Researcher: A phenylalanine juts from a long, greasy helix in our target, a YD repeat-containing protein from Williamwhitmania taraxaci, or possibly one domain of it.

The target sequence is: MFLKIRTMRFYYIIAVLLLTALSLSGQSKKKIRAAEIQVKITWKIDYVGGQEVKRKEKEETFTTSGEIAEYIEYENDGSTKSHIKYTYSAEDNLLKEVTLDKNGSVEQTIEYTYKGKLKTEKRTLNPKGIPISKKLYEYKFFK

The starting minibinder, 64 residues long, is: GLSPEEEREREDREMAREAFEFFAENMPEIGRFFKMNGITEEDLFQALLKPPDEAEEFLRRIAQ

Co-folded model of the target and the binder:
């Protein structure tokens, strides 16, 4: 297999973007933690016929460590577009991600298992809580 | 068929899509960051067309 120079450039820029996103994510969490923000509400204001129409666009709830605990995004008509709940260990490892439908019912659950800081399992559950797929992460170490 | 330029754009868009899917599947903390900041697959594609320093600054501006 031959790797094109353009393909290598893309992987390099992908790595740069990854590192940038990690840095910005860390800065955002630090800022949220330091300001003791529990809930951030994003309002959108549209001007319709010269009148302000204010609606909630997003609502984000955070843990005391600054991690996102609940994410809700709304359609223009006020119905839920996206709704996700996150649960963390005391060490801030993501343990569970629950996606909810427009009625607030569970659509999907993702569960993670760790050995120390290393993820060892990712399990996807259907709305009834039945596992439908699983990934296992096996690590081999130099020592 | 497609011109060389159109074939290149198709390849670049596929790589951007694959990177986006990789982050969503394997790096959920990055996926959450992208979602919280409204960073889309198209934004990632546009960033991939830039020099590294410009790509970094582009992402920083979106995330503000």
């Amino acid at each position: 297999m031959f790797l094109k120079i353009r393909t290598m450039r893309f992987y390099y820029i992908i790595a740069v973007l990854l590192l940038t996103a990690l840095s910005l994510s860390g800065q955002s969490k630090k800022k949220i933690r330091a300001a003791e923000i529990q809930v951030k509400i994003t309002w959108k204001i549209d001007y319709v016929g010269g009148q302000e129409v204010k609606r909630k666009e997003k609502e984000e709830t955070f843990t005391t460590s600054g991690e996102i605990a609940e994410y809700i995004e709304y359609e223009n008509d006020g119905s839920t577009k996206s709704h996700i709940k996150y649960t963390y260990s005391a060490e801030d490892n993501l343990l569970k991600e629950v996606t909810l439908d427009k009625n607030g019912s569970v659509e999907q659950t993702i569960e993670y298992t760790y050995k120390g800081k290393l993820k060892t399992e990712k399990r996807t559950l259907n709305p009834k809580g039945i596992p439908i797929s699983k990934k296992l992460y096996e690590y081999k170490f130099f020592k | 068929g497609l011109s060389p330029e159109e074939e290149r754009e198709r390849e670049d868009r596929e790589m951007a899509r694959e990177a986006f899917e990789f982050f969503a599947e394997n790096m959920p903390e990055i996926g959450r960051f992208f979602k919280m900041n409204g960073i889309t697959e198209e934004d990632l594609f546009q960033a991939l067309l830039k020099p590294p320093d410009e790509a970094e600054e582009f992402l920083r501006r979106i995330a503000q």

Modeller: That is the target's Phe10, and the site also takes in neighbouring strands. All structures and changes in binding here come from computation, not measurement.

Researcher: The first round makes the binder edits p.Phe33Leu, p.Lys50Tyr, p.Pro52Ile and p.Glu56Gln. Phe33 lies against target Ala21, Leu24 and Ser25, Lys50 has a backbone hydrogen bond with target Arg9, and Pro52 and Glu56 touch target Tyr12 and Thr20 respectively. What happens?

Modeller: The set is computed to be strongly unfavorable against the start. The binder can no longer be placed reliably. Losing the aromatic ring may matter, but these edits cannot be separated.

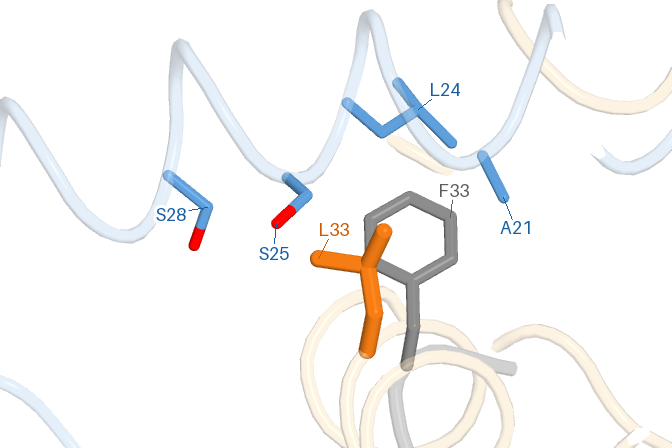
The p.Phe33Leu edit, old side chain gray and new orange, with target Ala21, Leu24, Ser25 and Ser28 in blue. Dashes in these pictures mark polar contacts in a single prediction; the text goes by what most predictions agree on, which may be fewer bonds.

Researcher: What about p.Met15Val, p.Ala19Ser, p.Phe34Trp and p.Glu56Met? Met15 meets target Thr7 and Phe10, Ala19 meets target Ile14, Phe34 grazes target Ala21, and Glu56 touches target Thr20.

Modeller: These are computed to be very unfavorable too, so the start stays. No dependable complex emerges. Valine and serine both suit helices less than what they replace, which may contribute.

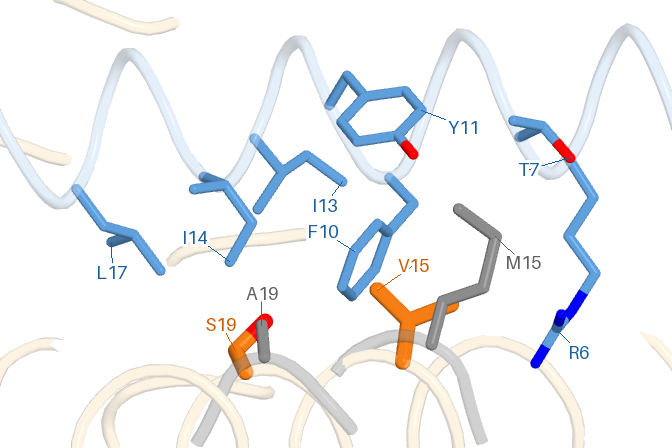
Edits p.Met15Val and p.Ala19Ser near target Thr7, Phe10 and Ile14.

Researcher: Next are p.Ile30Ala, p.Phe33Ile, p.Met36Arg and p.Leu48Phe. Ile30 and Phe33 cover the target helix from Leu18 to Ser25, and Leu48 covers it from Arg9 to Leu17. Met36 rests on target Phe62 and Ile68, with a backbone hydrogen bond to Lys58.

Modeller: By a wide margin, the combination is computed to be unfavorable. Its placement is uncertain. Putting arginine's charge on a nonpolar patch is one possible cause among several.

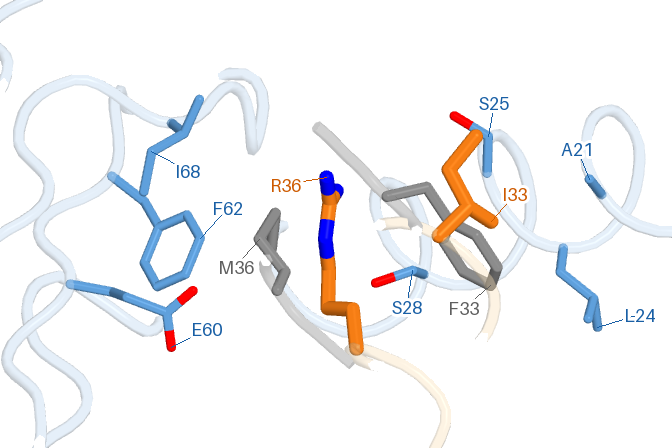
Edits p.Met36Arg and p.Phe33Ile with target Ala21, Leu24, Phe62 and Ile68.

Researcher: And p.Glu25Tyr, p.Ala47Gly, p.Lys50Glu and p.Leu59Pro? Glu25 forms salt bridges with target Lys122 and Lys135, and Lys50 has its bond to target Arg9. Ala47 touches target Leu17, while Leu59 touches target Leu17, Thr20 and Ala21.

Modeller: That round is computed to be heavily unfavorable, with no trustworthy binding arrangement. Glycine and proline could destabilize the binder's helices, and tyrosine cannot keep the salt bridges.

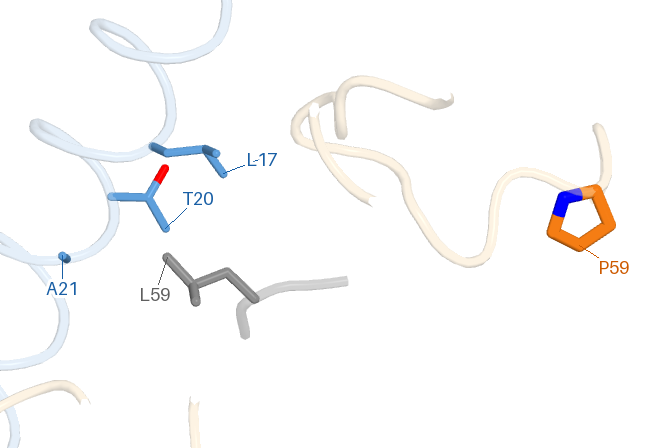
The p.Leu59Pro edit, overlaid on the earlier pose, beside target Leu17, Thr20 and Ala21.

Researcher: What does p.Phe23Gln do alone? That ring in the binder's first helix contacts target Ile14 and Leu18.

Modeller: It is computed to be strongly favorable and is carried forward in the best design so far. Gln23 keeps only the Leu18 contact. Binder Phe20 now reaches Leu18 too, and binder Glu25 gains a backbone hydrogen bond with target Lys119 and a hydrogen bond to Tyr137. Binder Met27 leaves target Leu18, and binder Ile30 leaves target Ala21. Removing the bulky ring may let the helix settle better against the site.

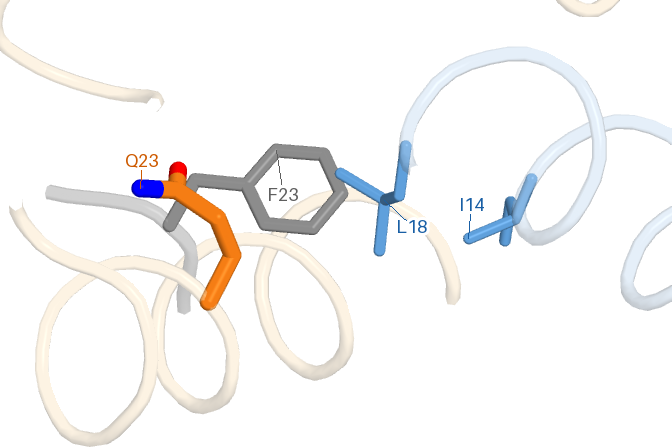
The p.Phe23Gln edit beside target Ile14 and Leu18.

Researcher: On that background comes p.Glu56Phe, where the binder's fourth helix touches target Thr20.

Modeller: Against the new best, it is computed to be sharply unfavorable. There is no reliable complex to inspect, but this position may need its charge more than added nonpolar surface.

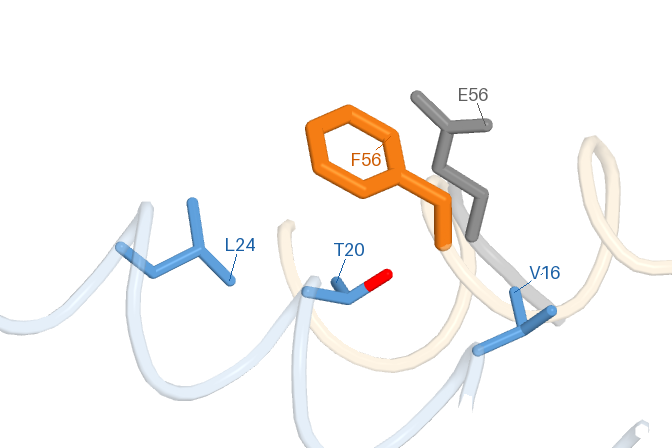
The p.Glu56Phe edit with target Val16, Thr20 and Leu24.

Researcher: How does p.Ile30Phe fare? Ile30, in the binder's second helix, sits against target Leu18 and Leu22.

Modeller: The swap is computed to be highly unfavorable, and the binder finds no clear position. A rigid ring is probably too large for this space between helices.

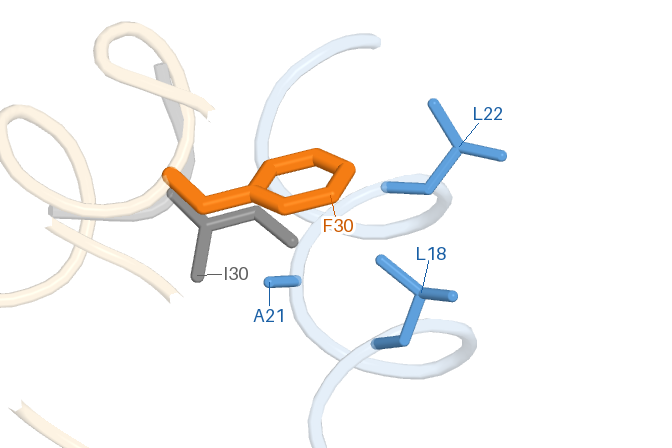
The p.Ile30Phe edit near target Leu18, Ala21 and Leu22.

Researcher: Then p.Phe20Trp, at the first-helix ring touching target Leu18?

Modeller: This is computed to be strongly unfavorable. Trp20 makes no lasting target contact, binder Gln23 loses Leu18, and binder Glu25 loses its bond to target Tyr137. Binder Phe22 and Ile30 pick up target Leu18 and Ala21 respectively, and the like charges of binder Arg8 and target Arg6 separate, apparently without compensating. The larger ring may not fit.

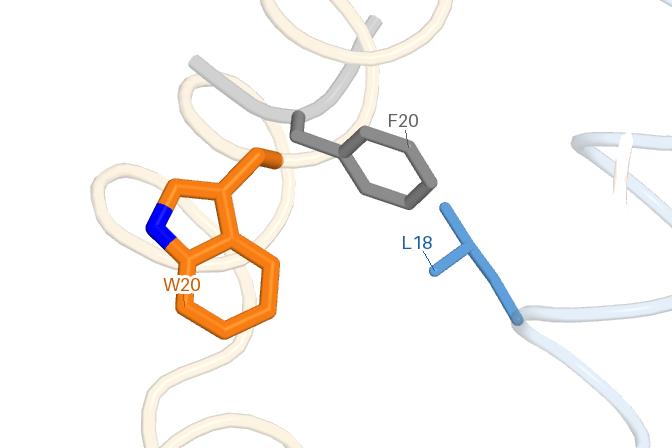
The p.Phe20Trp edit beside target Leu18.

Researcher: And p.Phe20Ala, at that same contact?

Modeller: It too is computed to be very unfavorable. Ala20 has no steady hold on the target, although binder Ile30 regains target Ala21. With larger and smaller residues both losing Leu18, phenylalanine seems well sized here.

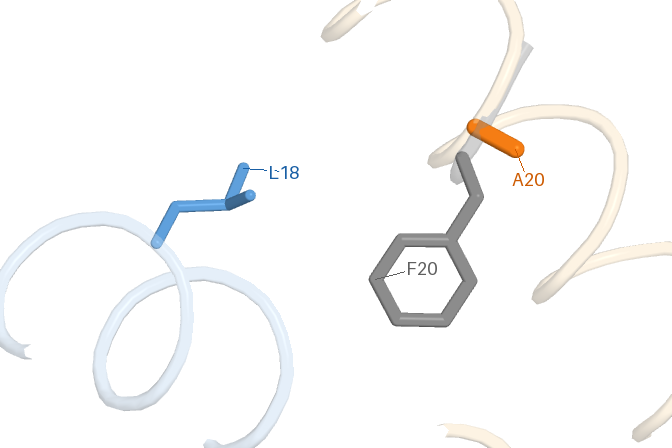
The p.Phe20Ala edit beside target Leu18.

Researcher: What about p.Lys35Ala? From the second helix, Lys35 lies along target Tyr71 and hydrogen bonds to Ser82.

Modeller: Trimming it is computed to be severely unfavorable, leaving no credible docking. Lysine probably serves twice, its carbon chain covering the ring and its amine reaching the hydroxyl.

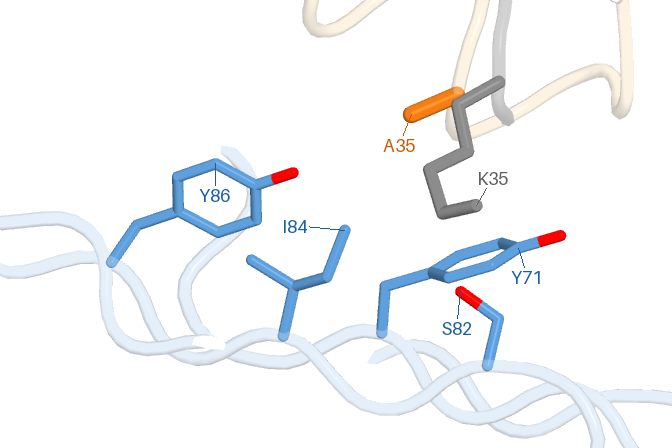
The p.Lys35Ala edit with target Tyr71, Ser82, Ile84 and Tyr86.

Researcher: Next is p.Ala63Met, where the end of the fourth helix touches target Leu24.

Modeller: That is computed to be unfavorable, though less drastically. Met63 still touches Leu24, but binder Phe20 and Ile30 lose target Leu18, and binder Phe33 loses target Ala21. The longer side chain may lever the binder off those contacts.

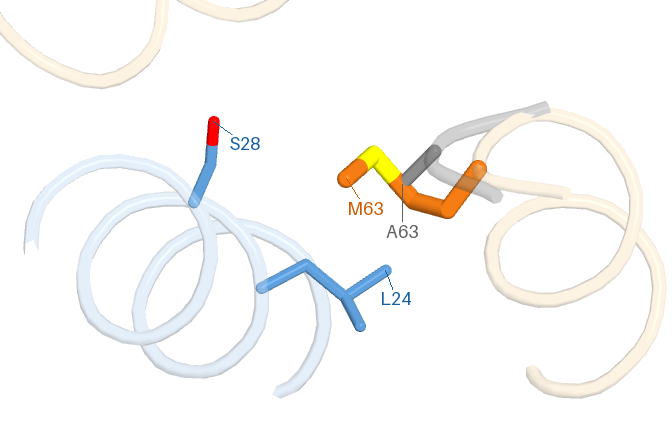
The p.Ala63Met edit near target Leu24 and Ser28.

Researcher: Consider p.Lys35Leu, p.Ala47Met, p.Ala55Ser and p.Leu59Phe. Lys35 holds target Tyr71 and Ser82. The others all touch target Leu17, with Leu59 also reaching Thr20 and Ala21.

Modeller: Together they are computed to be strongly unfavorable, and the binding mode is unresolved. Losing Lys35 could suffice, given the alanine result, though crowding around target Leu17 may add to it.

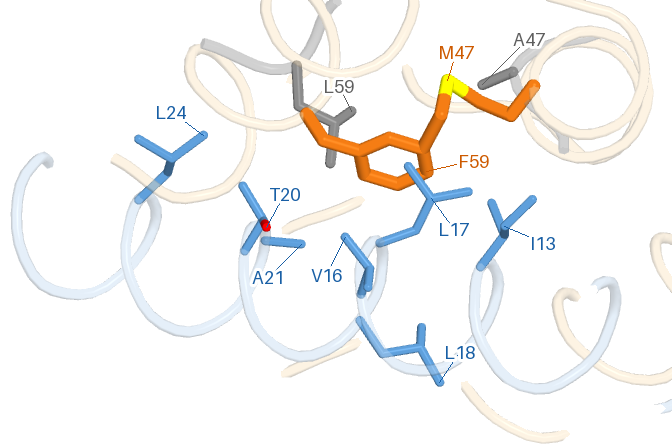
Edits p.Leu59Phe and p.Ala47Met, overlaid on the earlier pose, around target Ile13, Leu17, Thr20 and Ala21.

Researcher: How about p.Ile30Val, p.Phe34Met, p.Gln46Glu and p.Leu48Ala? Ile30 touches target Leu18 and Leu22, and Phe34 touches target Ala21. In the third helix, Gln46 has no stable contact, while Leu48 meets target Phe10, Ile13, Ile14 and Leu17.

Modeller: This set is computed to be favorable, and all four edits join p.Phe23Gln in the best design so far. Val30 touches target Ala21 and Leu22, Ala48 keeps target Phe10, Ile13 and Ile14, and neither Met34 nor Glu46 has a steady target partner. Binder Phe33 gains target Ser28, while binder Ala47, Pro52 and Arg60 lose target Leu17, Tyr12 and Leu24 respectively. Smaller side chains may seat the target helix better, but no single edit can take the credit.

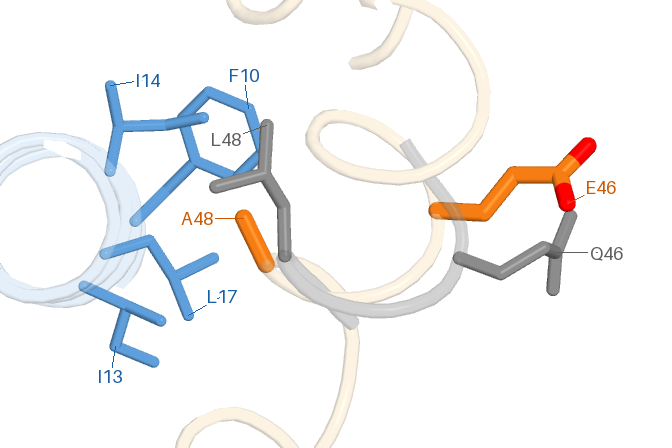
Edits p.Leu48Ala and p.Gln46Glu with target Phe10, Ile13, Ile14 and Leu17.

Researcher: From there come p.Arg8Leu, p.Arg32Lys, p.Ala48Met and p.Pro51Glu. Arg8 touches target Leu3 and the like-charged Arg6. Arg32 lies on target Ile68 and Tyr86 and hydrogen bonds to Tyr88. Ala48 has the contacts just described, and Pro51 brushes target Arg9.

Modeller: The round is computed to be heavily unfavorable, without a dependable complex. Any relief of repulsion at binder position 8 appears outweighed, but the cause is not isolated.

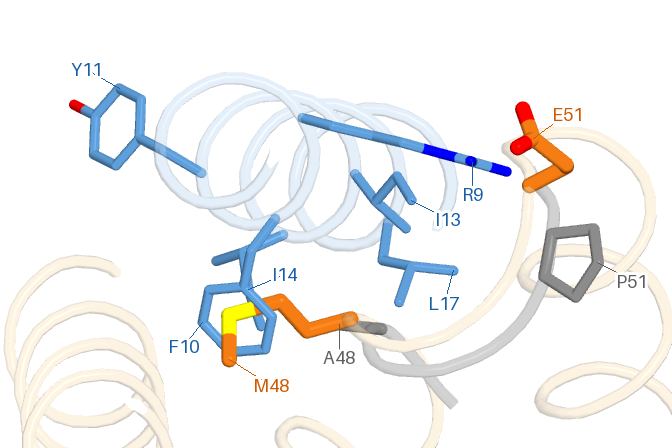
Edits p.Ala48Met and p.Pro51Glu, overlaid on the earlier pose, near target Arg9, Phe10, Ile13 and Ile14.

Researcher: And p.Arg32Lys alone, facing target Ile68, Tyr86 and Tyr88?

Modeller: Even with the charge preserved, it is computed to be strongly unfavorable, and the placement is again uncertain. Arginine's flat guanidinium group probably offers packing and hydrogen bond geometry that lysine lacks. This edit could account for the previous result.

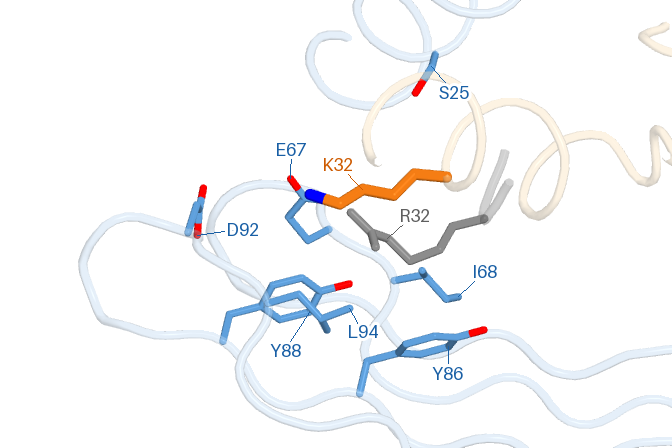
The p.Arg32Lys edit, overlaid on the earlier pose, with target Ile68, Tyr86 and Tyr88.

Researcher: What of p.Glu29His, p.Lys35Tyr, p.Pro51Val and p.Pro52Val? Glu29 touches target Leu22, and Lys35 engages target Tyr71, Ser82 and Ile84. Pro51 skims target Arg9, and Pro52 meets target Ile13.

Modeller: They are computed to be very unfavorable, yielding no convincing arrangement. Replacing Lys35 is again suspect, and the prolines may help shape the turn into the fourth helix.

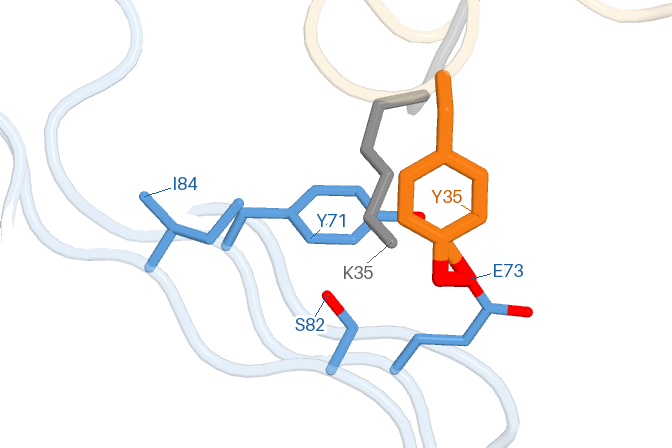
The p.Lys35Tyr edit among target Tyr71, Glu73, Ser82 and Ile84.

Researcher: Which design is best overall?

Modeller: The one carrying p.Phe23Gln, p.Ile30Val, p.Phe34Met, p.Gln46Glu and p.Leu48Ala. It is computed to be strongly favorable relative to the start, with a confidently predicted interface.

Its sequence is: GLSPEEEREREDREMAREAFEFQAENMPEVGRFMKMNGITEEDLFEAALKPPDEAEEFLRRIAQ

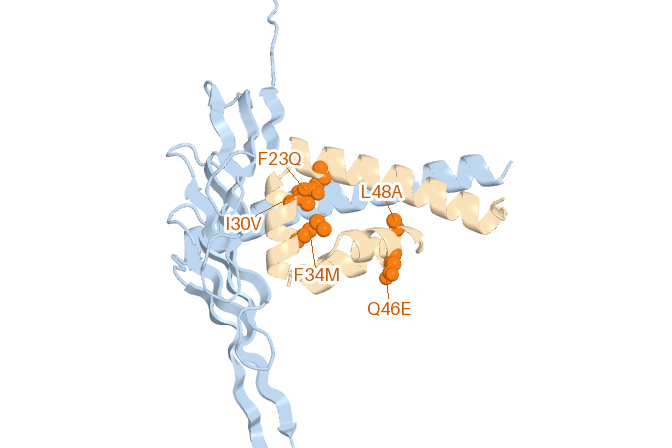
The whole final complex, target pale blue and binder pale orange, with side chains that differ from the start as orange spheres.

Researcher: So what does this target want from a binder?

Modeller: The predictions favor closely sized, mostly nonpolar cover along the target helix. Target Leu18 is best served by binder Phe20, paired with glutamine rather than phenylalanine at position 23. Small residues at binder positions 30 and 48 suit the patches at target Leu22 and Phe10, though their gain is seen only within a group of edits. Binder Phe33 and Leu59 extend that cover, and binder Asp12 pairs with target Arg6.

On the strands, the predictions favor long polar side chains that both pack and hydrogen bond: binder Arg32 at target Tyr86 and Tyr88, and binder Lys35 at target Tyr71 and Ser82. Binder Glu25 pairs with target Lys135 and binder Met36 covers target Phe62, though neither is edited alone. In the binder, the predictions argue against extra bulk at 30 or 63, resizing Phe20, phenylalanine at 56, and replacing Arg32 or Lys35.